A minibinder for a bacterial HIT domain-containing protein

The most distinctive residue of this site is a phenylalanine on a target strand, which offers its backbone to a binder strand and its ring to the side chains around it. The target is a bacterial HIT domain-containing protein, and the binder is a 68-residue minibinder. All structures and binding effects here are model predictions, and experiments might show something different.

Target sequence: MPDTECIFCRGRDVDAELNRVEVWQDAHWRLTVALSSEVLGFAYLEPKRHISHIHSLDGDEAATFGPAMARATAALKLATGADVIYVYIFGDGVPHLHVHLAPHRGGDALNDQMIRGEIVEEKLSNGMTKFYSSEFPPLPRTELEDIATAVRLQLNS

Starting binder: GTKNYLFEFRDQLGRRLFALAEARPEDGGRRYRADVQVFDEQDRPVSAFVLRYDRPEDLPRLFFQVMQ

The predicted pose of the binder on its target:
């Protein structure tokens, strides 16, 4: 059941705002590729139904999760030439299940903490400690768009 | 004791947000709790949540993992 306050329940309508493009879908799942990222082929696999967290996965989505993951990760690996696809689920800030798919080669910018940047600590003049993420610079958008096209072709051939 | 931390981050729309985390020990120091309030550049509340973690130094990594 869609949640009117959930940005991911709006599907394709918000992809441009999220700097991503849909490359595949079926009855239950959507795969989108990031168009602003330091990781070539960084992608999100998410159910169309509003499922808040992995522990709430049920029904047809539970039955199709493995096949969807296998298909998405294989296409990403072939299109990007990555050595491995890292798979992780975070994102309590948006309680709609979304699986992060990060193609990886040695030397890639994604750090071992699965954070897309370095955490920087700063002492403010009032004595409080501030943290922010010094994000890695994104790859050229045209390169990210070319990979999204390649992934789409893999999944539709 | 209770400690306060400030976080600065961007949401998925690129909007600049801030979070104030009030962290304290639980269970005699075996774990920690941070009560987090998120607000925008105009200090309007956006969201609030709680994080639990094992060591005080784990909070920043956990925050940024959760918010992506």
């Amino acid at each position: 059941m869609p949640d009117t306050e959930c940005i991911f329940c709006r599907g394709r309508d918000v992809d441009a705002e999220l700097n991503r493009v849909e490359v595949w879908q079926d009855a239950h799942w959507r795969l989108t590729v990031a168009l602003s990222s330091e990781v070539l082929g960084f992608a999100y696999l998410e159910p169309k139904r509003h499922i808040s967290h992995i522990h709430s996965l049920d029904g047809d989505e539970a039955a199709t999760f493995g096949p969807a993951m296998a298909r998405a990760t294989a296409a990403l690996k072939l299109a990007t030439g990555a050595d491995v696809i890292y798979v992780y689920i975070f994102g309590d800030g948006v309680p709609h299940l979304h699986v992060h798919l990060a193609p990886h080669r040695g030397g890639d910018a994604l750090n071992d903490q699965m954070i897309r940047g370095e955490i920087v600590e700063e002492k403010l003049s009032n004595g409080m400690t501030k943290f922010y993420s010094s994000e890695f610079p994104p790859l050229p958008r045209t390169e990210l768009e070319d990979i999204a096209t390649a992934v789409r072709l893999q999944l539709n051939s | 004791g209770t400690k306060n931390y400030l976080f600065e981050f961007r949401d998925q729309l690129g909007r600049r947000l801030f979070a104030l985390a009030e962290a304290r020990p639980e269970d005699g120091g075996r774990r920690y709790r941070a009560d987090v309030q998120v607000f925008d550049e105009q200090d309007r509340p956006v969201s609030a949540f709680v994080l639990r973690y094992d060591r005080p130094e784990d909070l920043p990594r956990l925050f940024f993992q959760v918010m992506q």

That phenylalanine is the target's F131. The binder's first strand pairs with it and T129, while the binder's helix lies across target I115, I119 and F131 and ends beside the G91 to G93 loop. Every substitution is made in the binder, on the current lead, which at first is the starting design.

With Y5->R and M67->F, the binder's predicted hold on the target loosens sharply. Y5, on the first strand, lies against target T129 and F131, while M67, on the helix, only grazes G93. The variant cannot be placed reliably. Trading an aromatic neighbour of F131 for a flexible charge may be costly, but the new ring at 67 could also be responsible.

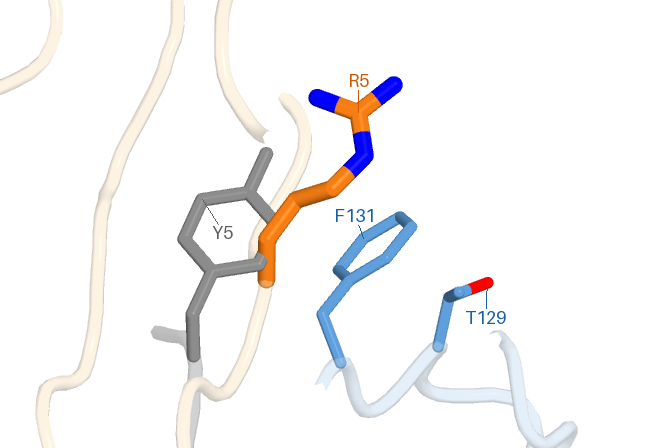
Y5->R beside target T129 and F131, with the old side chain gray, the new one orange and target residues blue. Dashes in these pictures mark polar contacts in a single prediction; only those that persist from model to model count as bonds in the text.

The next step makes L20->N and F64->Q, and the computed outcome is a large decline in binding. L20, on the second strand, touches target M128, and F64 reaches from the helix into a patch formed by I115, I119, F131, Y132 and S133. No dependable complex emerges. Both substitutions put an amide against largely nonpolar surface, which probably suits it poorly.

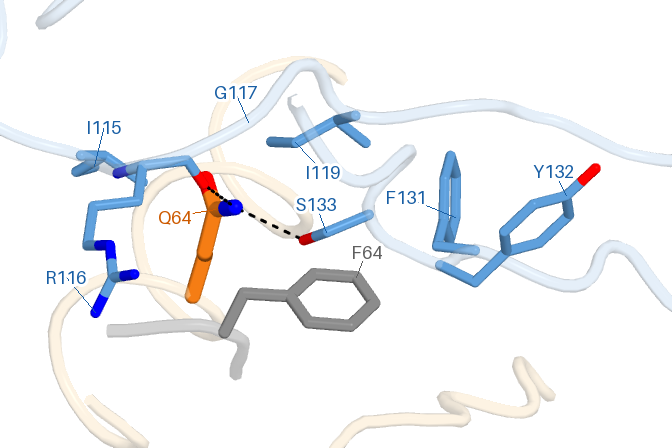
F64->Q among target I115, I119, F131, Y132 and S133.

Between the current lead and a variant with L6->I and E8->Q, the lead is predicted to bind better. L6 and E8 make the backbone hydrogen bonds of the strand pairing, and both side chains rest on target K130, with E8 forming a salt bridge. Glutamine lacks the charge for that bridge, and isoleucine branches closer to the backbone. Either could matter, but the variant's placement is too uncertain to tell.

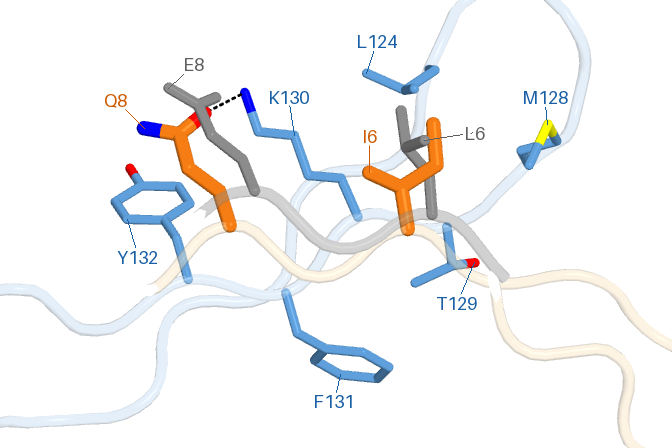
L6->I and E8->Q opposite the target strand from M128 to Y132.

With F7->I and Q65->F, the modelled grip becomes much weaker. F7 sets its ring against target F131. Q65, on the helix, lies on F90 and I115 and hydrogen bonds to the backbone of Q113, which a phenylalanine side chain cannot do. The model finds no convincing arrangement, so the lost ring and the lost amide both remain suspects.

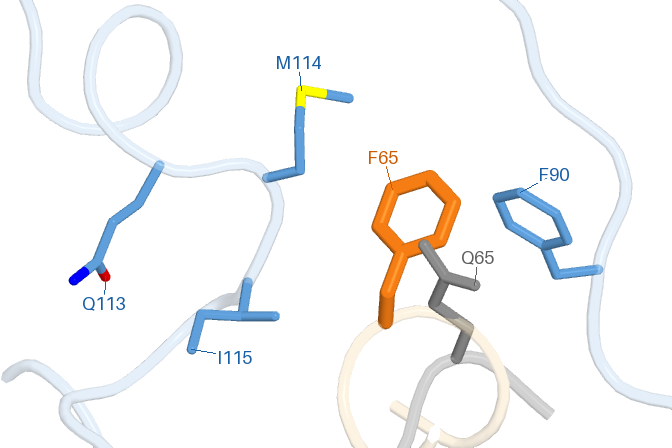
Q65->F near target F90, Q113, M114 and I115.

Q12->W and Q68->Y come next, and predicted binding falls steeply. Q12, in a binder loop, skims target F8, E17, L18, V94 and H98, and the terminal Q68 hydrogen bonds to the backbone of M114. These large rings may simply not fit, although without a trustworthy model of the complex that is a guess.

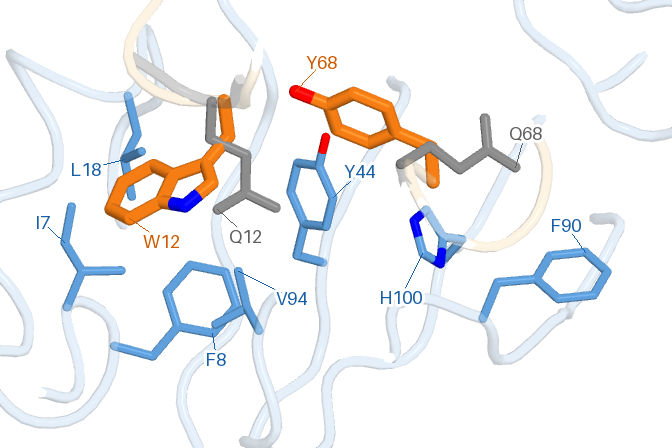
Q68->Y and Q12->W laid onto the earlier design's pose, near target F8, L18, F90, V94 and H100.

Against an L13->Q variant, the current lead is again expected to be the better binder. L13 sits in the loop and contacts target I7 and E17. Glutamine stays on I7 and replaces the packing against E17 with a hydrogen bond, while binder F49 picks up D92. The contacts do not readily explain the decline.

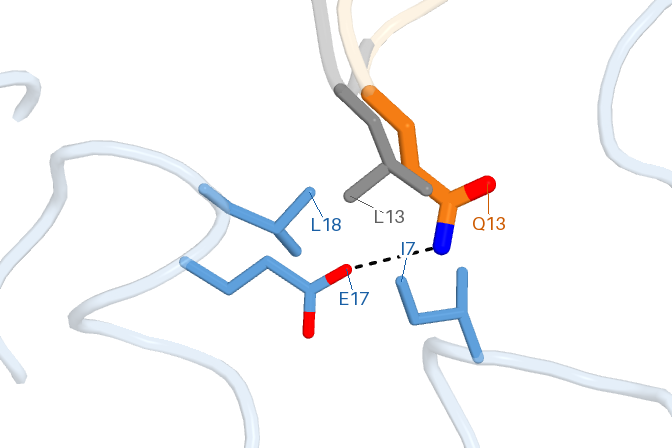
L13->Q beside target I7, E17 and L18.

With F7->H and E8->V, the computed hold loosens greatly. Histidine puts a smaller, more polar ring where F7 meets target F131, and valine gives up the salt bridge to K130. The variant has no well-defined position on the target. Valine is comfortable in strands, so I suspect side-chain chemistry more than the backbone.

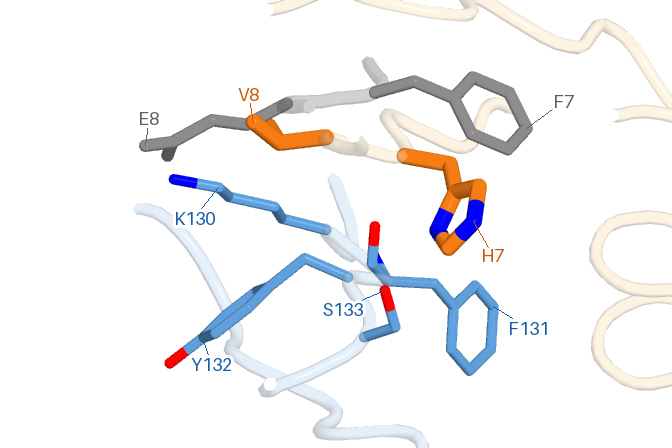
E8->V and F7->H facing target K130, F131, Y132 and S133.

The following step makes V66->A, and predicted binding improves. V66, near the end of the helix, rests on target D92 and shares a backbone hydrogen bond with it. Alanine makes its backbone bond to G93 instead, and binder Q68 gains a hydrogen bond to the backbone of R116. A smaller side chain plausibly lets the helix end settle against this glycine-rich loop. The variant becomes the current lead.

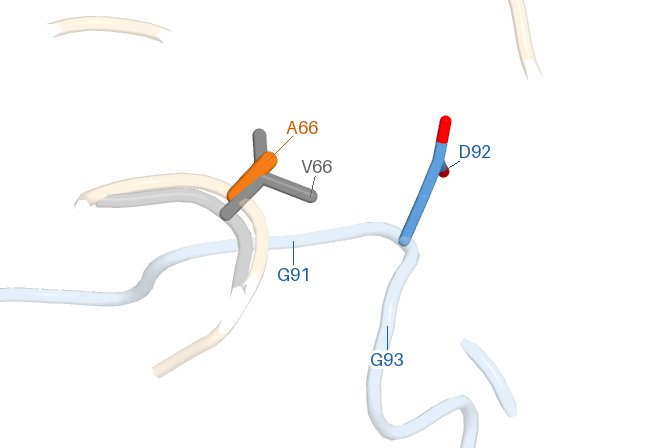
V66->A at the target loop of G91, D92 and G93.

Of the new lead and a variant with P60->E and F64->L, the lead is predicted to bind far better. P60, on the helix, lies against target I119 and F131, next to the patch that F64 covers. Glutamate would bring a charge to that nonpolar surface, and leucine, though hydrophobic, lacks the broad face of a ring. The complex cannot be modelled with confidence, and neither substitution can be singled out.

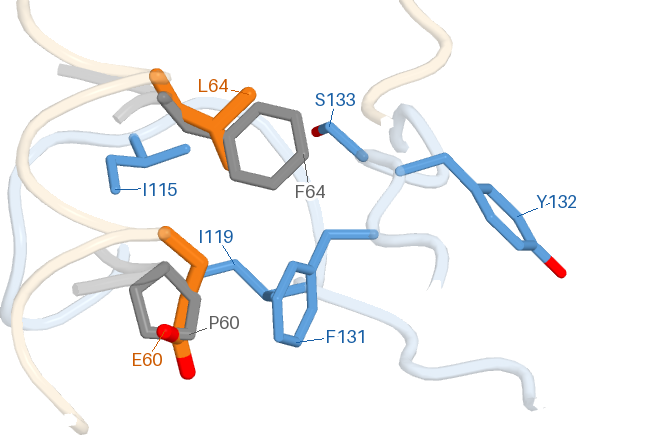
F64->L and P60->E over target I115, I119, F131, Y132 and S133.

With Q12->L and L13->Q, the predicted hold tightens. In the current lead, Q12 lies against target F8, L18 and V94, and the leucine that replaces it keeps the contact with F8. Q13 preserves the packing on I7 and E17 and adds a hydrogen bond to E17. Since L13->Q alone scored as a setback earlier, it may need a hydrophobic neighbour, or leucine may supply the gain, although position 66 has also changed since then. Both substitutions are carried forward.

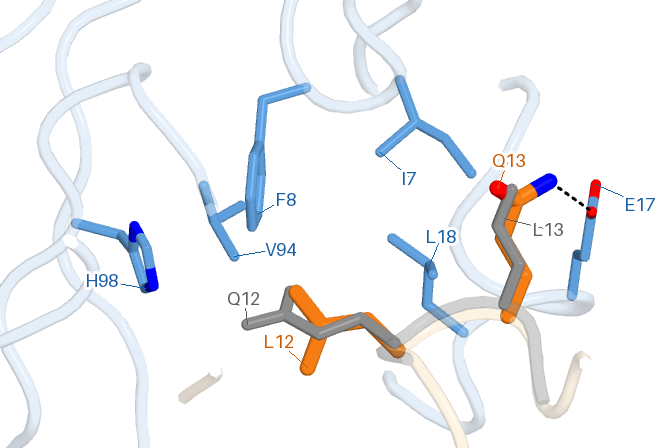
L13->Q and Q12->L among target I7, F8, E17, L18, V94 and H98.

A66->I is tried next, and the outcome is a large decline in modelled binding. In this lead, A66 touches target D92 and makes backbone hydrogen bonds to D92 and G93. With isoleucine the bonds shift to G91 and D92, binder Q65 loses its backbone bond to G91, and F49 and M67 come away from G93. The bulky branched side chain seems to displace the helix end, in keeping with alanine's advantage over valine.

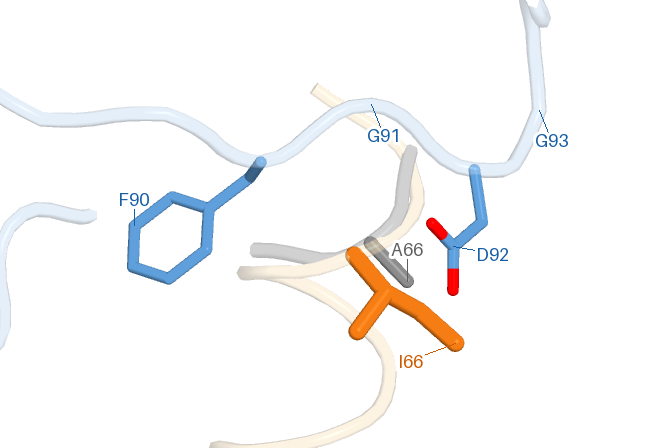
A66->I against target F90, G91, D92 and G93.

Compared with a variant carrying L6->E and E8->D, the current lead is much the stronger predicted binder. Yet the strand pairing survives, E6 touches target M128 as well as K130, and D8 retains the salt bridge. The only contact lost is the hydrogen bond from binder Q13 to E17, which hardly explains so large a drop. Aspartate's poor strand propensity, or two acids side by side, might contribute.

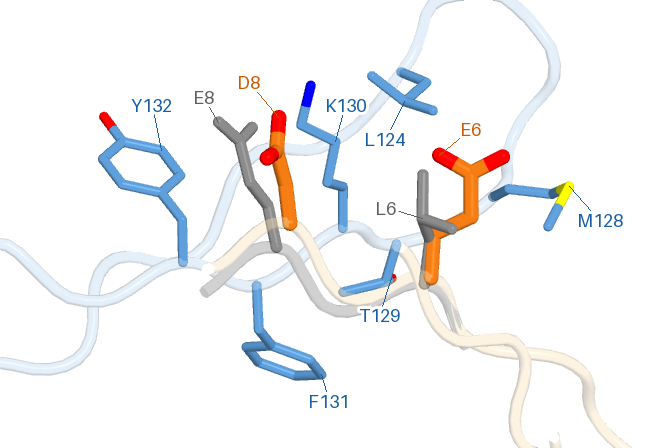
L6->E and E8->D alongside target M128, T129, K130 and F131.

With L20->Q and F64->N, the expected grip slackens severely. L20 by now only brushes target M128, and glutamine makes no lasting contact. F64 covers I119, F131, Y132 and S133, whereas asparagine merely grazes Q113, M114, I119 and S133. Binder Q68 also loses its hydrogen bonds to H100, M114 and R116. Losing the ring looks the likelier cause, though position 20 may share the blame.

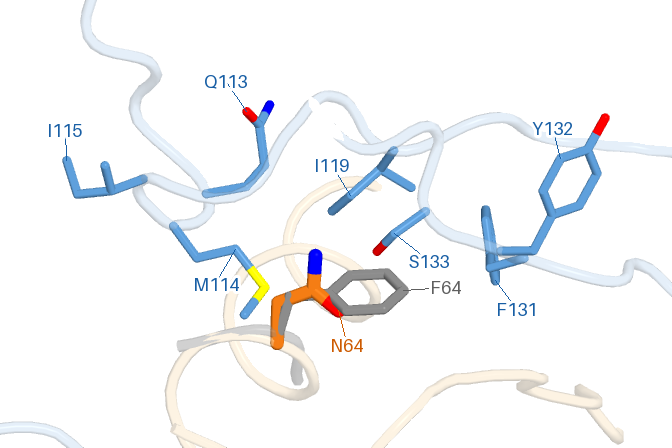
F64->N with target I115, I119, F131, Y132 and S133 around it.

Another step makes E26->Q and F49->L, and computed binding improves. Position 26, on the second strand, has no stable contact with the target before or after. F49, on the fourth strand, presses on target D92 and G93, which leucine only brushes, and binder M67 leaves G93. The contacts do not account for the gain, though less crowding at the loop or one less negative charge might. This variant becomes the current lead.

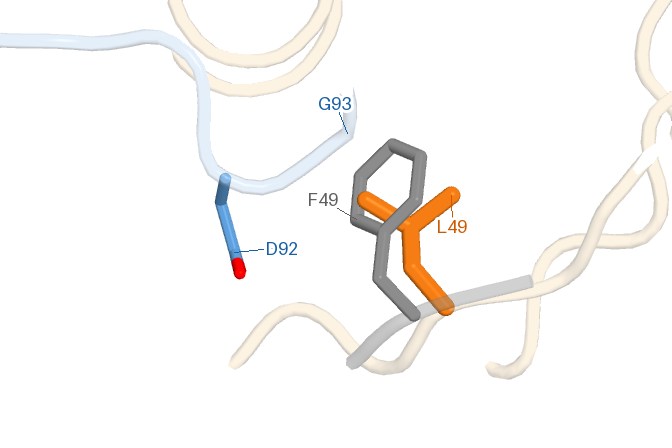
F49->L next to target D92 and G93.

Of that lead and a variant with L6->E and A66->V, the lead is predicted to bind better. E6 keeps leucine's backbone bonds and its contact with target K130. V66 keeps the backbone bonds to D92 and G93 and adds packing on D92, but binder Q68 loses its backbone bond to H100. The result fits a preference for alanine at 66, although both variants containing E6 have also fared worse.

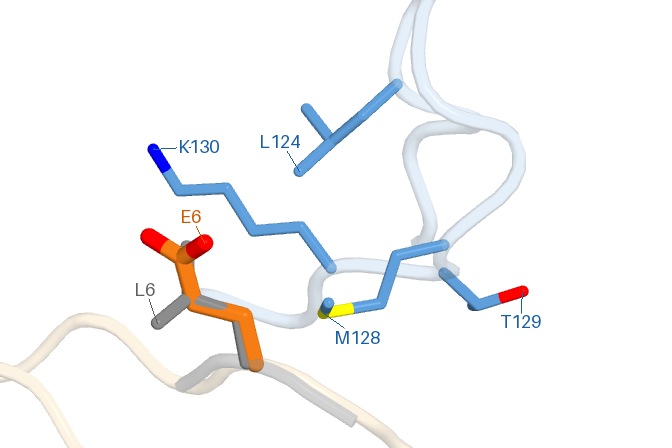
L6->E near target L124, M128, T129 and K130.

With K3->R, the predicted hold is essentially unchanged. Neither side chain at this first-strand position makes a persistent contact with the target, and the charge is the same, so little effect is to be expected. The current lead keeps its lysine.

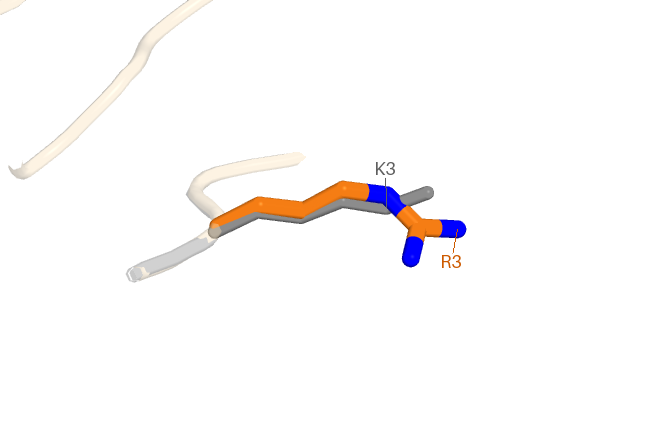
K3->R, with no target residue close enough to be drawn.

The best design overall carries Q12->L, L13->Q, E26->Q, F49->L and V66->A. It is predicted to bind far better than the starting design, and its interface is modelled with confidence.

Final binder: GTKNYLFEFRDLQGRRLFALAEARPQDGGRRYRADVQVFDEQDRPVSALVLRYDRPEDLPRLFFQAMQ

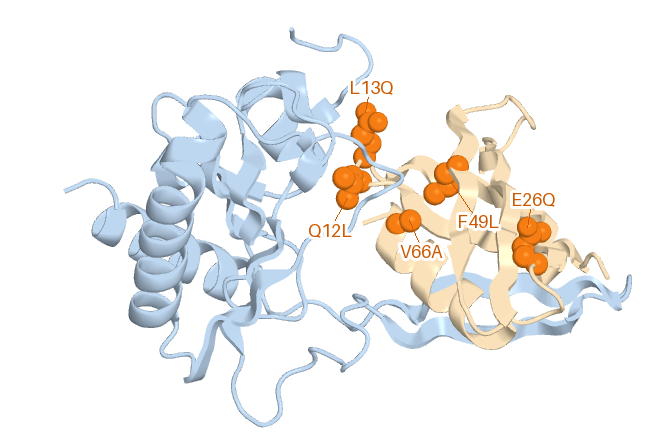
The whole final complex, with the target pale blue, the binder pale orange and side chains that differ from the start as orange spheres.

The predictions favor a binder that pairs a strand with target T129 and F131 and surrounds F131 with nonpolar side chains. That means aromatics at binder positions 5 and 7, proline at 60 and phenylalanine at 64, which also covers I115, I119, Y132 and S133. Leucine at 6 and glutamate at 8 suit target K130, leucine at 20 meets M128, and glutamines at 65 and 68 hydrogen bond to the backbone at Q113 and M114. These positions were only changed in pairs, so their individual importance is inferred.

The clearest single preference is for a small side chain at binder position 66, where the backbone bonds to target D92 and G93. In the binder's loop, the models favor leucine at 12 against target F8 together with glutamine at 13 bonding to E17, and they also favor leucine at 49 combined with glutamine at 26. They argue against branched bulk at 66, polar or charged replacements around F131, and large rings placed at 12 and 68 together.